Q: The target is coenzyme PQQ synthesis protein D (PqqD) from Hazenella coriacea, and the binder is a nanobody, numbered sequentially rather than by an antibody scheme.

Target sequence: MVFSKKKSKQNIFDMIPVLKSEYILQPLPQAPEKLKILLPRKNWIEKLSIRFLKQPKYRTVHLDSLGSFVLKNCEGRYTVAELGEEIKKNFSGDAEPIFPRLIKFLEIVEANGWIYWIERSE

Starting nanobody: QVQLQESGGGLVQAGGSLRLSCAASGNLSSIFRVGWYRQAPGKEREFVAAIFINGNTHYADSVKGRFTISRDNAKNTVYLQMNSLKPEDTAVYYCASSLGIYWGQGTQVTVSS

The two are predicted to dock like this:
């Protein structure tokens, strides 16, 4: 995969987080601004569980309001710095400290394989 | 904000082909990603294909080799060419730029055996 780039501490603010295309976000009924993410069962063992154990094709995870906002804006448009500014505009102080929380969240979802990183070409 | 509208659905026999269109109301060339999604009755929405601003494409495993996503910026339209259709492809198809969070009414594709 030539597209993905290993992030570094010094340039993470200029990197762009992107939600992998196979992960699907859906609104939660009754919970405004909260989303769930549908995680496809990818490996052969998980595919067997769908067939033989009648497991759903997707696993679901419910996101809190901040996580929902962050992931819905991981379409490839915003650097981490820009995403932090979008959080500031939309979370009137409730998301402070913005960048430590944002970076921690992005590292967690990266470790779980939900996102990858790109650079802006400039 | 750019709005996207689906069209081109219909009834087709298994093995047949159909091309769906996703027309943008604004400048498609400013949209980083357009994705096609589908939802069959009683099932969860699933990803089908995506095309990125740089032309890169991504496909769900179930449609690789049969479906082709493309973009025509001059016509402000994204296409999904669906070949070798199977009854399992029967669903309402949606295009979206919002990672599939917000979608319109979609276009029905029905593949008869």
């Amino acid at each position: 995969m030539v597209f993905s780039k290993k992030k570094s501490k010094q340039n993470i603010f200029d990197m762009i987080p992107v939600l992998k295309s196979e992960y699907i976000l859906q609104p939660l009924p009754q919970a405004p601004e909260k989303l769930k993410i549908l995680l496809p069962r990818k490996n052969w063992i998980e595919k067997l569980s769908i067939r033989f154990l009648k497991q759903p094709k997707y696993r679901t995870v419910h996101l809190d309001s901040l996580g929902s906002f962050v992931l819905k804006n991981c379409e490839g448009r915003y650097t981490v710095a820009e995403l932090g500014e979008e959080i500031k505009k939309n979370f009137s102080g409730d998301a402070e400290p913005i960048f430590p929380r944002l970076i921690k969240f992005l590292e967690i979802v990266e470790a779980n394989g939900w996102i990858y990183w790109i650079e802006r070409s400039e | 904000q750019v709005q996207l509208q689906e069209s081109g659905g219909g009834l087709v026999q298994a093995g047949g082909s159909l091309r769906l269109s996703c027309a943008a109301s604004g400048n498609l060339s400013s949209i980083f990603r357009v994705g096609w999604y589908r939802q069959a009755p009683g099932k969860e929405r699933e990803f089908v294909a995506a095309i990125f601003i740089n032309g890169n494409t991504h496909y769900a495993d179930s449609v690789k080799g049969r479906f082709t996503i493309s973009r025509d910026n001059a016509k402000n339209t994204v296409y999904l060419q669906m070949n070798s259709l199977k009854p399992e492809d029967t669903a309402v198809y949606y295009c979206a730029s919002s990672l599939g969070i917000y979608w319109g009414q979609g276009t029905q594709v029905t593949v008869s055996s």

Where is the site?

A: It spans the target's strand residues V18, L19, L25 and Y116, helical K72, and loop residues S21, K57, E75 and R77. All structures and binding effects here are computed predictions, not measurements. Each design is compared with the incumbent, the best so far.

Q: What comes of L28I and I31F in CDR1, H58N in CDR2 and I101L in CDR3?

A: Computed binding is essentially unchanged, so the start remains the incumbent. Binder positions 28 and 31 make no lasting contact either way. N58 switches its hydrogen bond from target E22 to S21, and L101 keeps target L25, L35 and K72 but loses P27.

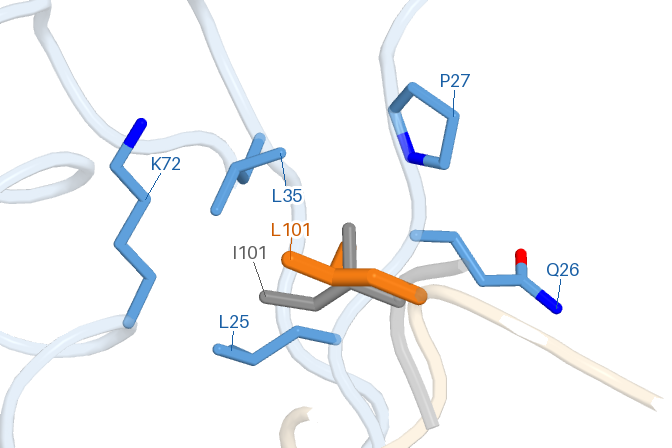
I101L near target L25, P27, L35 and K72, with the old side chain gray, the new orange and target residues blue. Throughout, dashed lines are the polar contacts of just the one model drawn; the text goes by what most predictions agree on, which may be fewer bonds.

Q: What about F32Y in CDR1 with L99H in CDR3?

A: The modelled interaction gets stronger, making this the incumbent. Y32 lies against target G76 and R77, where phenylalanine met E75, G76 and I118. Like leucine, H99 touches target L19 and L25, but it also hydrogen-bonds to their backbones, using its own backbone for L25. That anchoring may help, though neither edit is isolated.

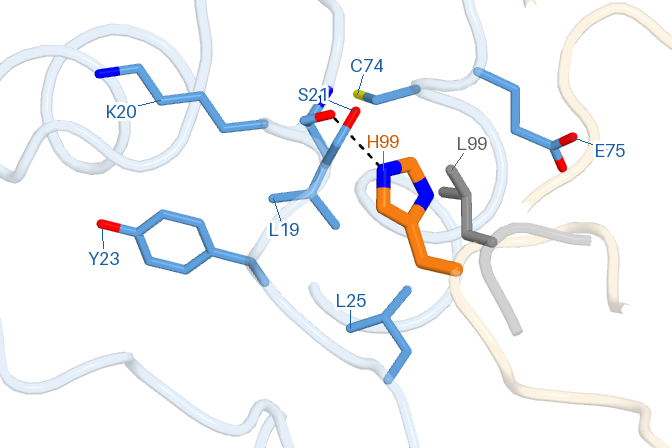
L99H beside target L19, L25 and E75.

Q: And Y32S with A50L in CDR2?

A: Computed binding drops sharply, and no reliable pose emerges. Serine removes the ring that rested on target G76 and R77, while leucine adds bulk where alanine grazed target S21. Either could be responsible.

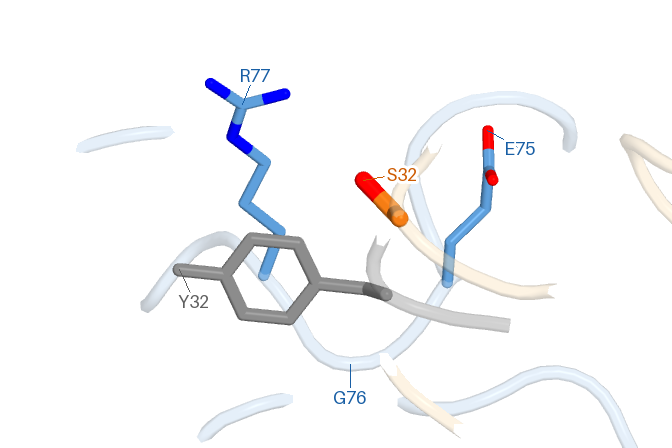
Y32S near target E75, G76 and R77.

Q: How do R33F in CDR1 and S98R in CDR3 fare?

A: They are predicted to strengthen binding, and both carry forward. F33 stays against target S21 without arginine's hydrogen bond to its backbone. R98 gives up serine's hydrogen bond to target E75 and only brushes L25, K72, N73 and E75. These contacts hardly explain the gain, although binder E46 picks up a salt bridge to target K57.

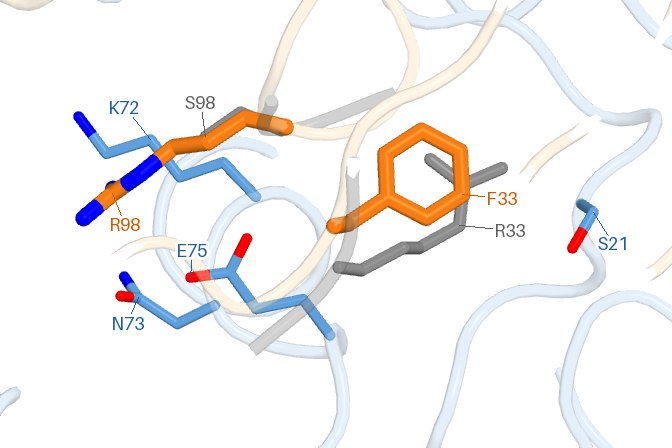
S98R and R33F with target S21, K72, N73 and E75.

Q: What happens with Y32N and A50V?

A: The modelled interaction gets much weaker, with no trustworthy placement. Again the ring against target E75, G76 and R77 disappears while position 50 grows beside target S21, so the two effects remain entangled.

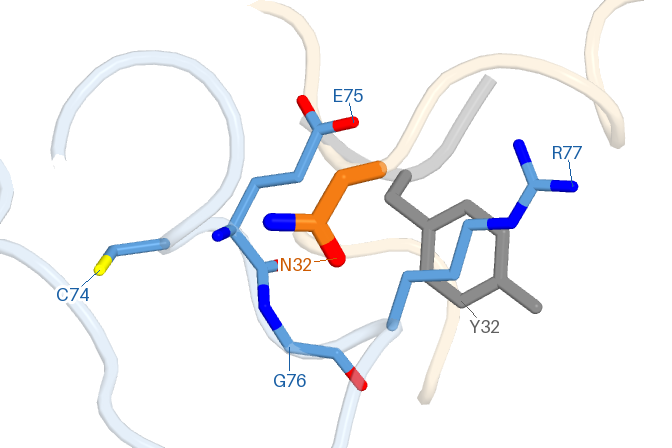
Y32N, laid onto the earlier pose, near target E75, G76 and R77.

Q: What do R98G and I101Y do in CDR3?

A: Computed binding goes far down. G98 retains only a glancing contact with target E75. Y101 keeps target L35 and K72 but loses L25 and P27, suggesting that a large polar ring fits this greasy patch less well than isoleucine.

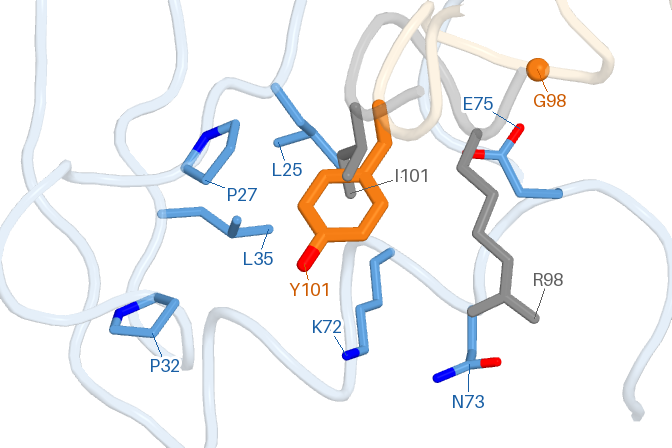
I101Y and R98G with target L25, P27, L35, K72 and E75.

Q: And Y32F with H99L?

A: This reversion is predicted to weaken binding greatly. F32 touches the same target residues as tyrosine, but L99 keeps only target E75, losing S21 and the bonds to L19 and L25. That points toward histidine as the more important loss.

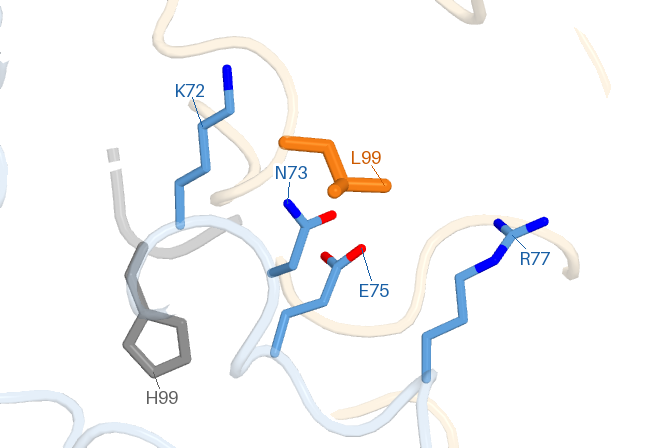
H99L, with the old binder laid onto the new pose, near target K72, N73 and E75.

Q: What follows from F33Y and H58Y?

A: The modelled interaction becomes far weaker. Binder Y33 adds a hydrogen bond to the backbone of target S21, and binder Y58 trades histidine's bond to S21 for one to target Y116. Binder H99 loses target E75, but the contacts do not account for so large a fall.

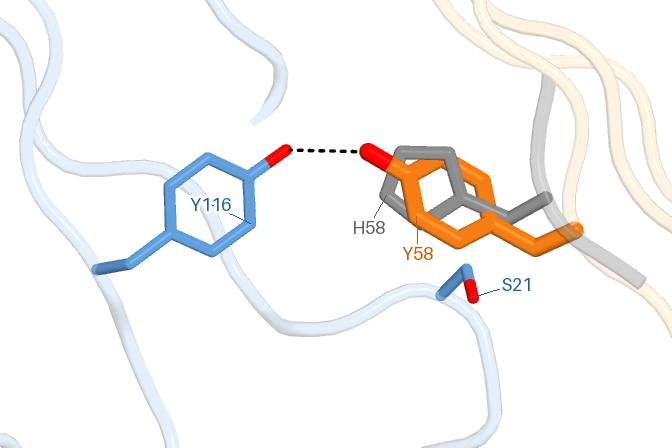
H58Y beside target S21 and Y116.

Q: How about R98A and H99F?

A: Computed binding falls steeply, and the nanobody docks differently. F99 leaves target L19 and L25 for L66, V70, R101, L102 and F105, while A98 skims target D64 and F105. Removing these polar side chains may leave CDR3 poorly anchored at the original site.

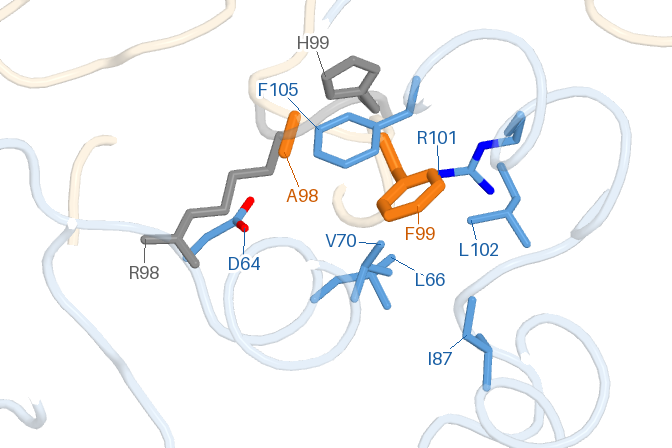
H99F and R98A, with the old binder laid onto the new pose, near target D64, L66, R101 and F105.

Q: What of F52Y in CDR2 with R98N?

A: A large weakening of binding is predicted. Y52 keeps target V18 and adds hydrogen bonds to the L19 and S21 backbones. N98 bonds to target E75 and the K72 backbone, which arginine only brushed, while binder I101 loses K72. The new bonds may not repay the cost of shedding water.

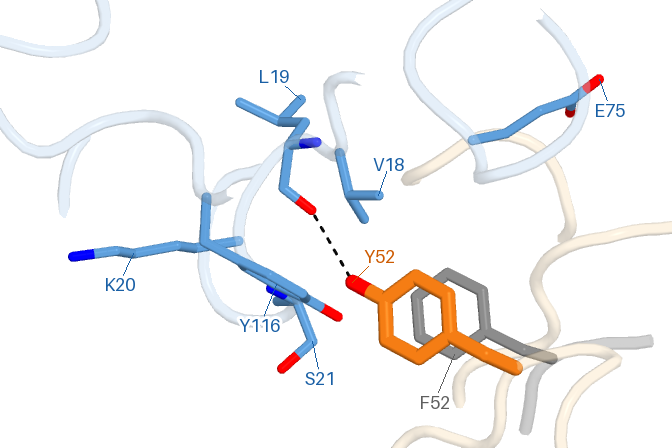
F52Y near target V18, L19 and S21.

Q: And Y32N, F33R, R98N and H99L together?

A: Computed binding goes down a long way. N32 swaps the ring's contacts for a hydrogen bond to the target's E75 backbone, R33 leaves target S21 for the L19 backbone, and N98 just grazes E75. L99 keeps the backbone pairing with target L25 but loses the bond to L19. No single edit can be blamed.

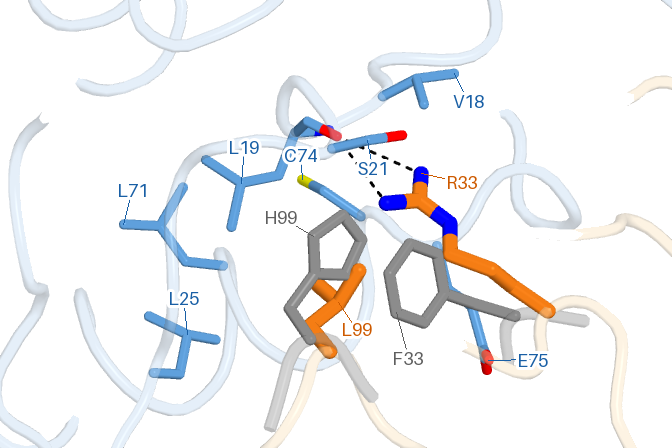
H99L and F33R with target L19, S21, L25 and E75.

Q: What about Y32E and F33W, plus G100D and I101R in CDR3?

A: The modelled interaction weakens drastically, leaving the pose uncertain. Judging from the incumbent, D100 and R101 bring charges to the target's hydrophobic L25 patch, E32 could repel target E75, and W33 might crowd target S21.

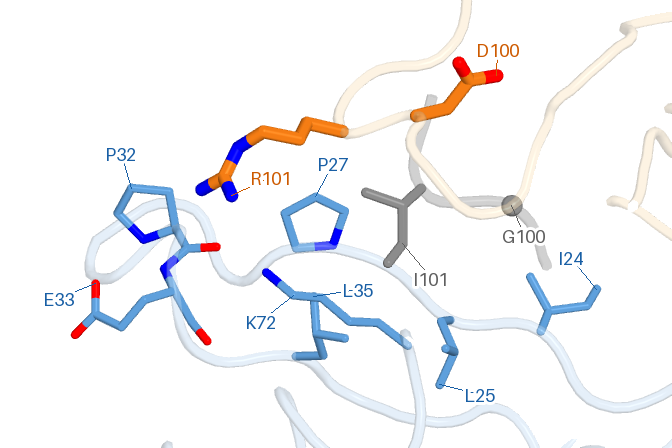
I101R and G100D, laid onto the earlier pose, near target L25, P27, L35 and K72.

Q: How does the combination of S30D, I31F, F33A and H58N do?

A: It is predicted to weaken binding severely, and the model cannot place it dependably. Binder positions 30 and 31 had no stable contact, whereas F33 and H58 both met target S21. Shrinking those side chains plausibly uncovers it.

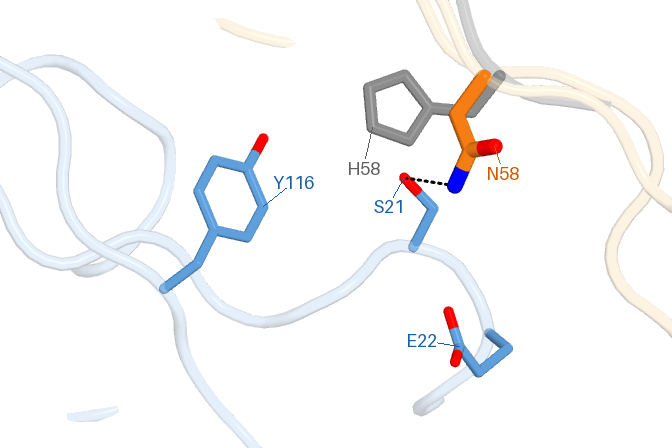
H58N near target S21, E22 and Y116.

Q: What about S29D and S30D in CDR1, with F52L and N56R in CDR2?

A: Computed binding goes up, and this becomes the incumbent. Positions 29, 30 and 56 previously had no lasting contact. Now D29 forms a salt bridge with target R77, D30 skims E75, and R56 lies against Y116 and I118. L52 keeps phenylalanine's contact with target V18, and binder R98 now bonds to target K72, N73 and E75. The wider footprint probably helps, but the credit is shared.

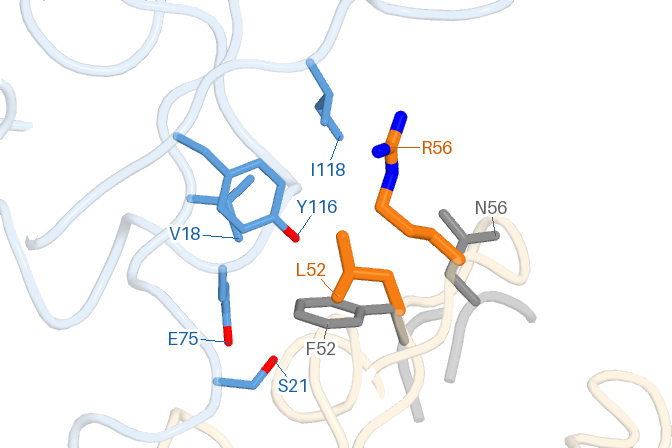
F52L and N56R with target V18, Y116 and I118.

Q: And D29A with H99L?

A: The modelled interaction is much weaker, and the pose shifts. A29 loses the salt bridge to target R77, while L99 loses target L19 and L25, keeping just E75. Both losses could contribute.

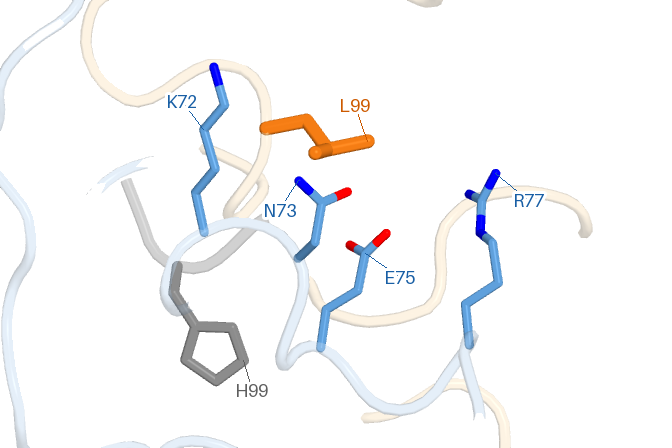
H99L, with the old binder laid onto the new pose, near target K72, E75 and R77.

Q: What do Y32F, F33Y, R98L and H99F give?

A: Computed binding plunges, with no credible pose. L98 cannot form arginine's salt bridge to target E75, and F99 lacks histidine's hydrogen-bonding ring near target L19. Hydroxyls also change at binder positions 32 and 33, beside target R77 and S21, so the cause is unresolved.

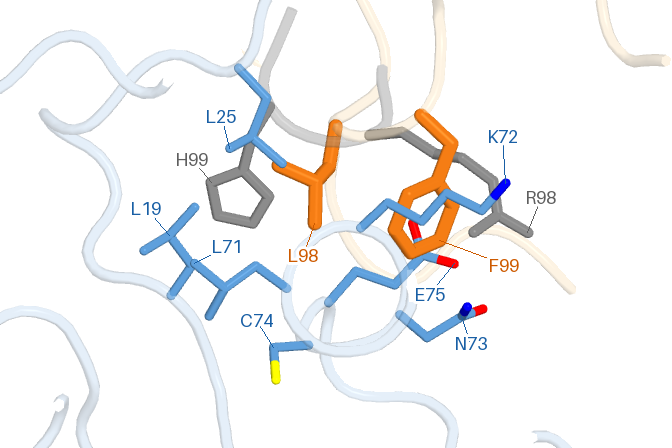
H99F and R98L, laid onto the earlier pose, near target L19, L25, K72 and E75.

Q: Which design is best overall?

A: The one carrying S29D, S30D, F32Y, R33F, F52L, N56R, S98R and L99H. Its modelled interaction is far stronger than the start's, and its interface is confidently predicted.

Final nanobody: QVQLQESGGGLVQAGGSLRLSCAASGNLDDIYFVGWYRQAPGKEREFVAAILINGRTHYADSVKGRFTISRDNAKNTVYLQMNSLKPEDTAVYYCASRHGIYWGQGTQVTVSS

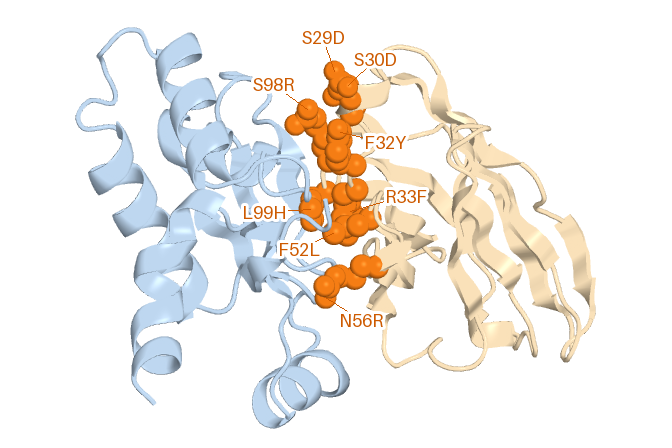
The final complex, target pale blue and binder pale orange, with side chains that differ from the start as orange spheres.

Q: What does this target want from a binder?

A: In CDR3, the predictions favor H99 at the target's L19 and L25 backbones, R98 reaching target E75, and an aliphatic residue at 101 against target L25 and L35. In CDR1, they favor aromatic Y32 and F33 over target R77, E75 and S21, with acidic D29 facing R77. In CDR2, they favor L52 on target V18, R56 along target Y116 and I118, and H58 at target S21. Framework E46 pairs with target K57.

They disfavor replacing H99 or R98, losing the ring at 32, enlarging A50, and putting bulky polar or charged residues at 101, though these edits all come in combinations. Extra hydrogen bonds alone do not ensure stronger predicted binding.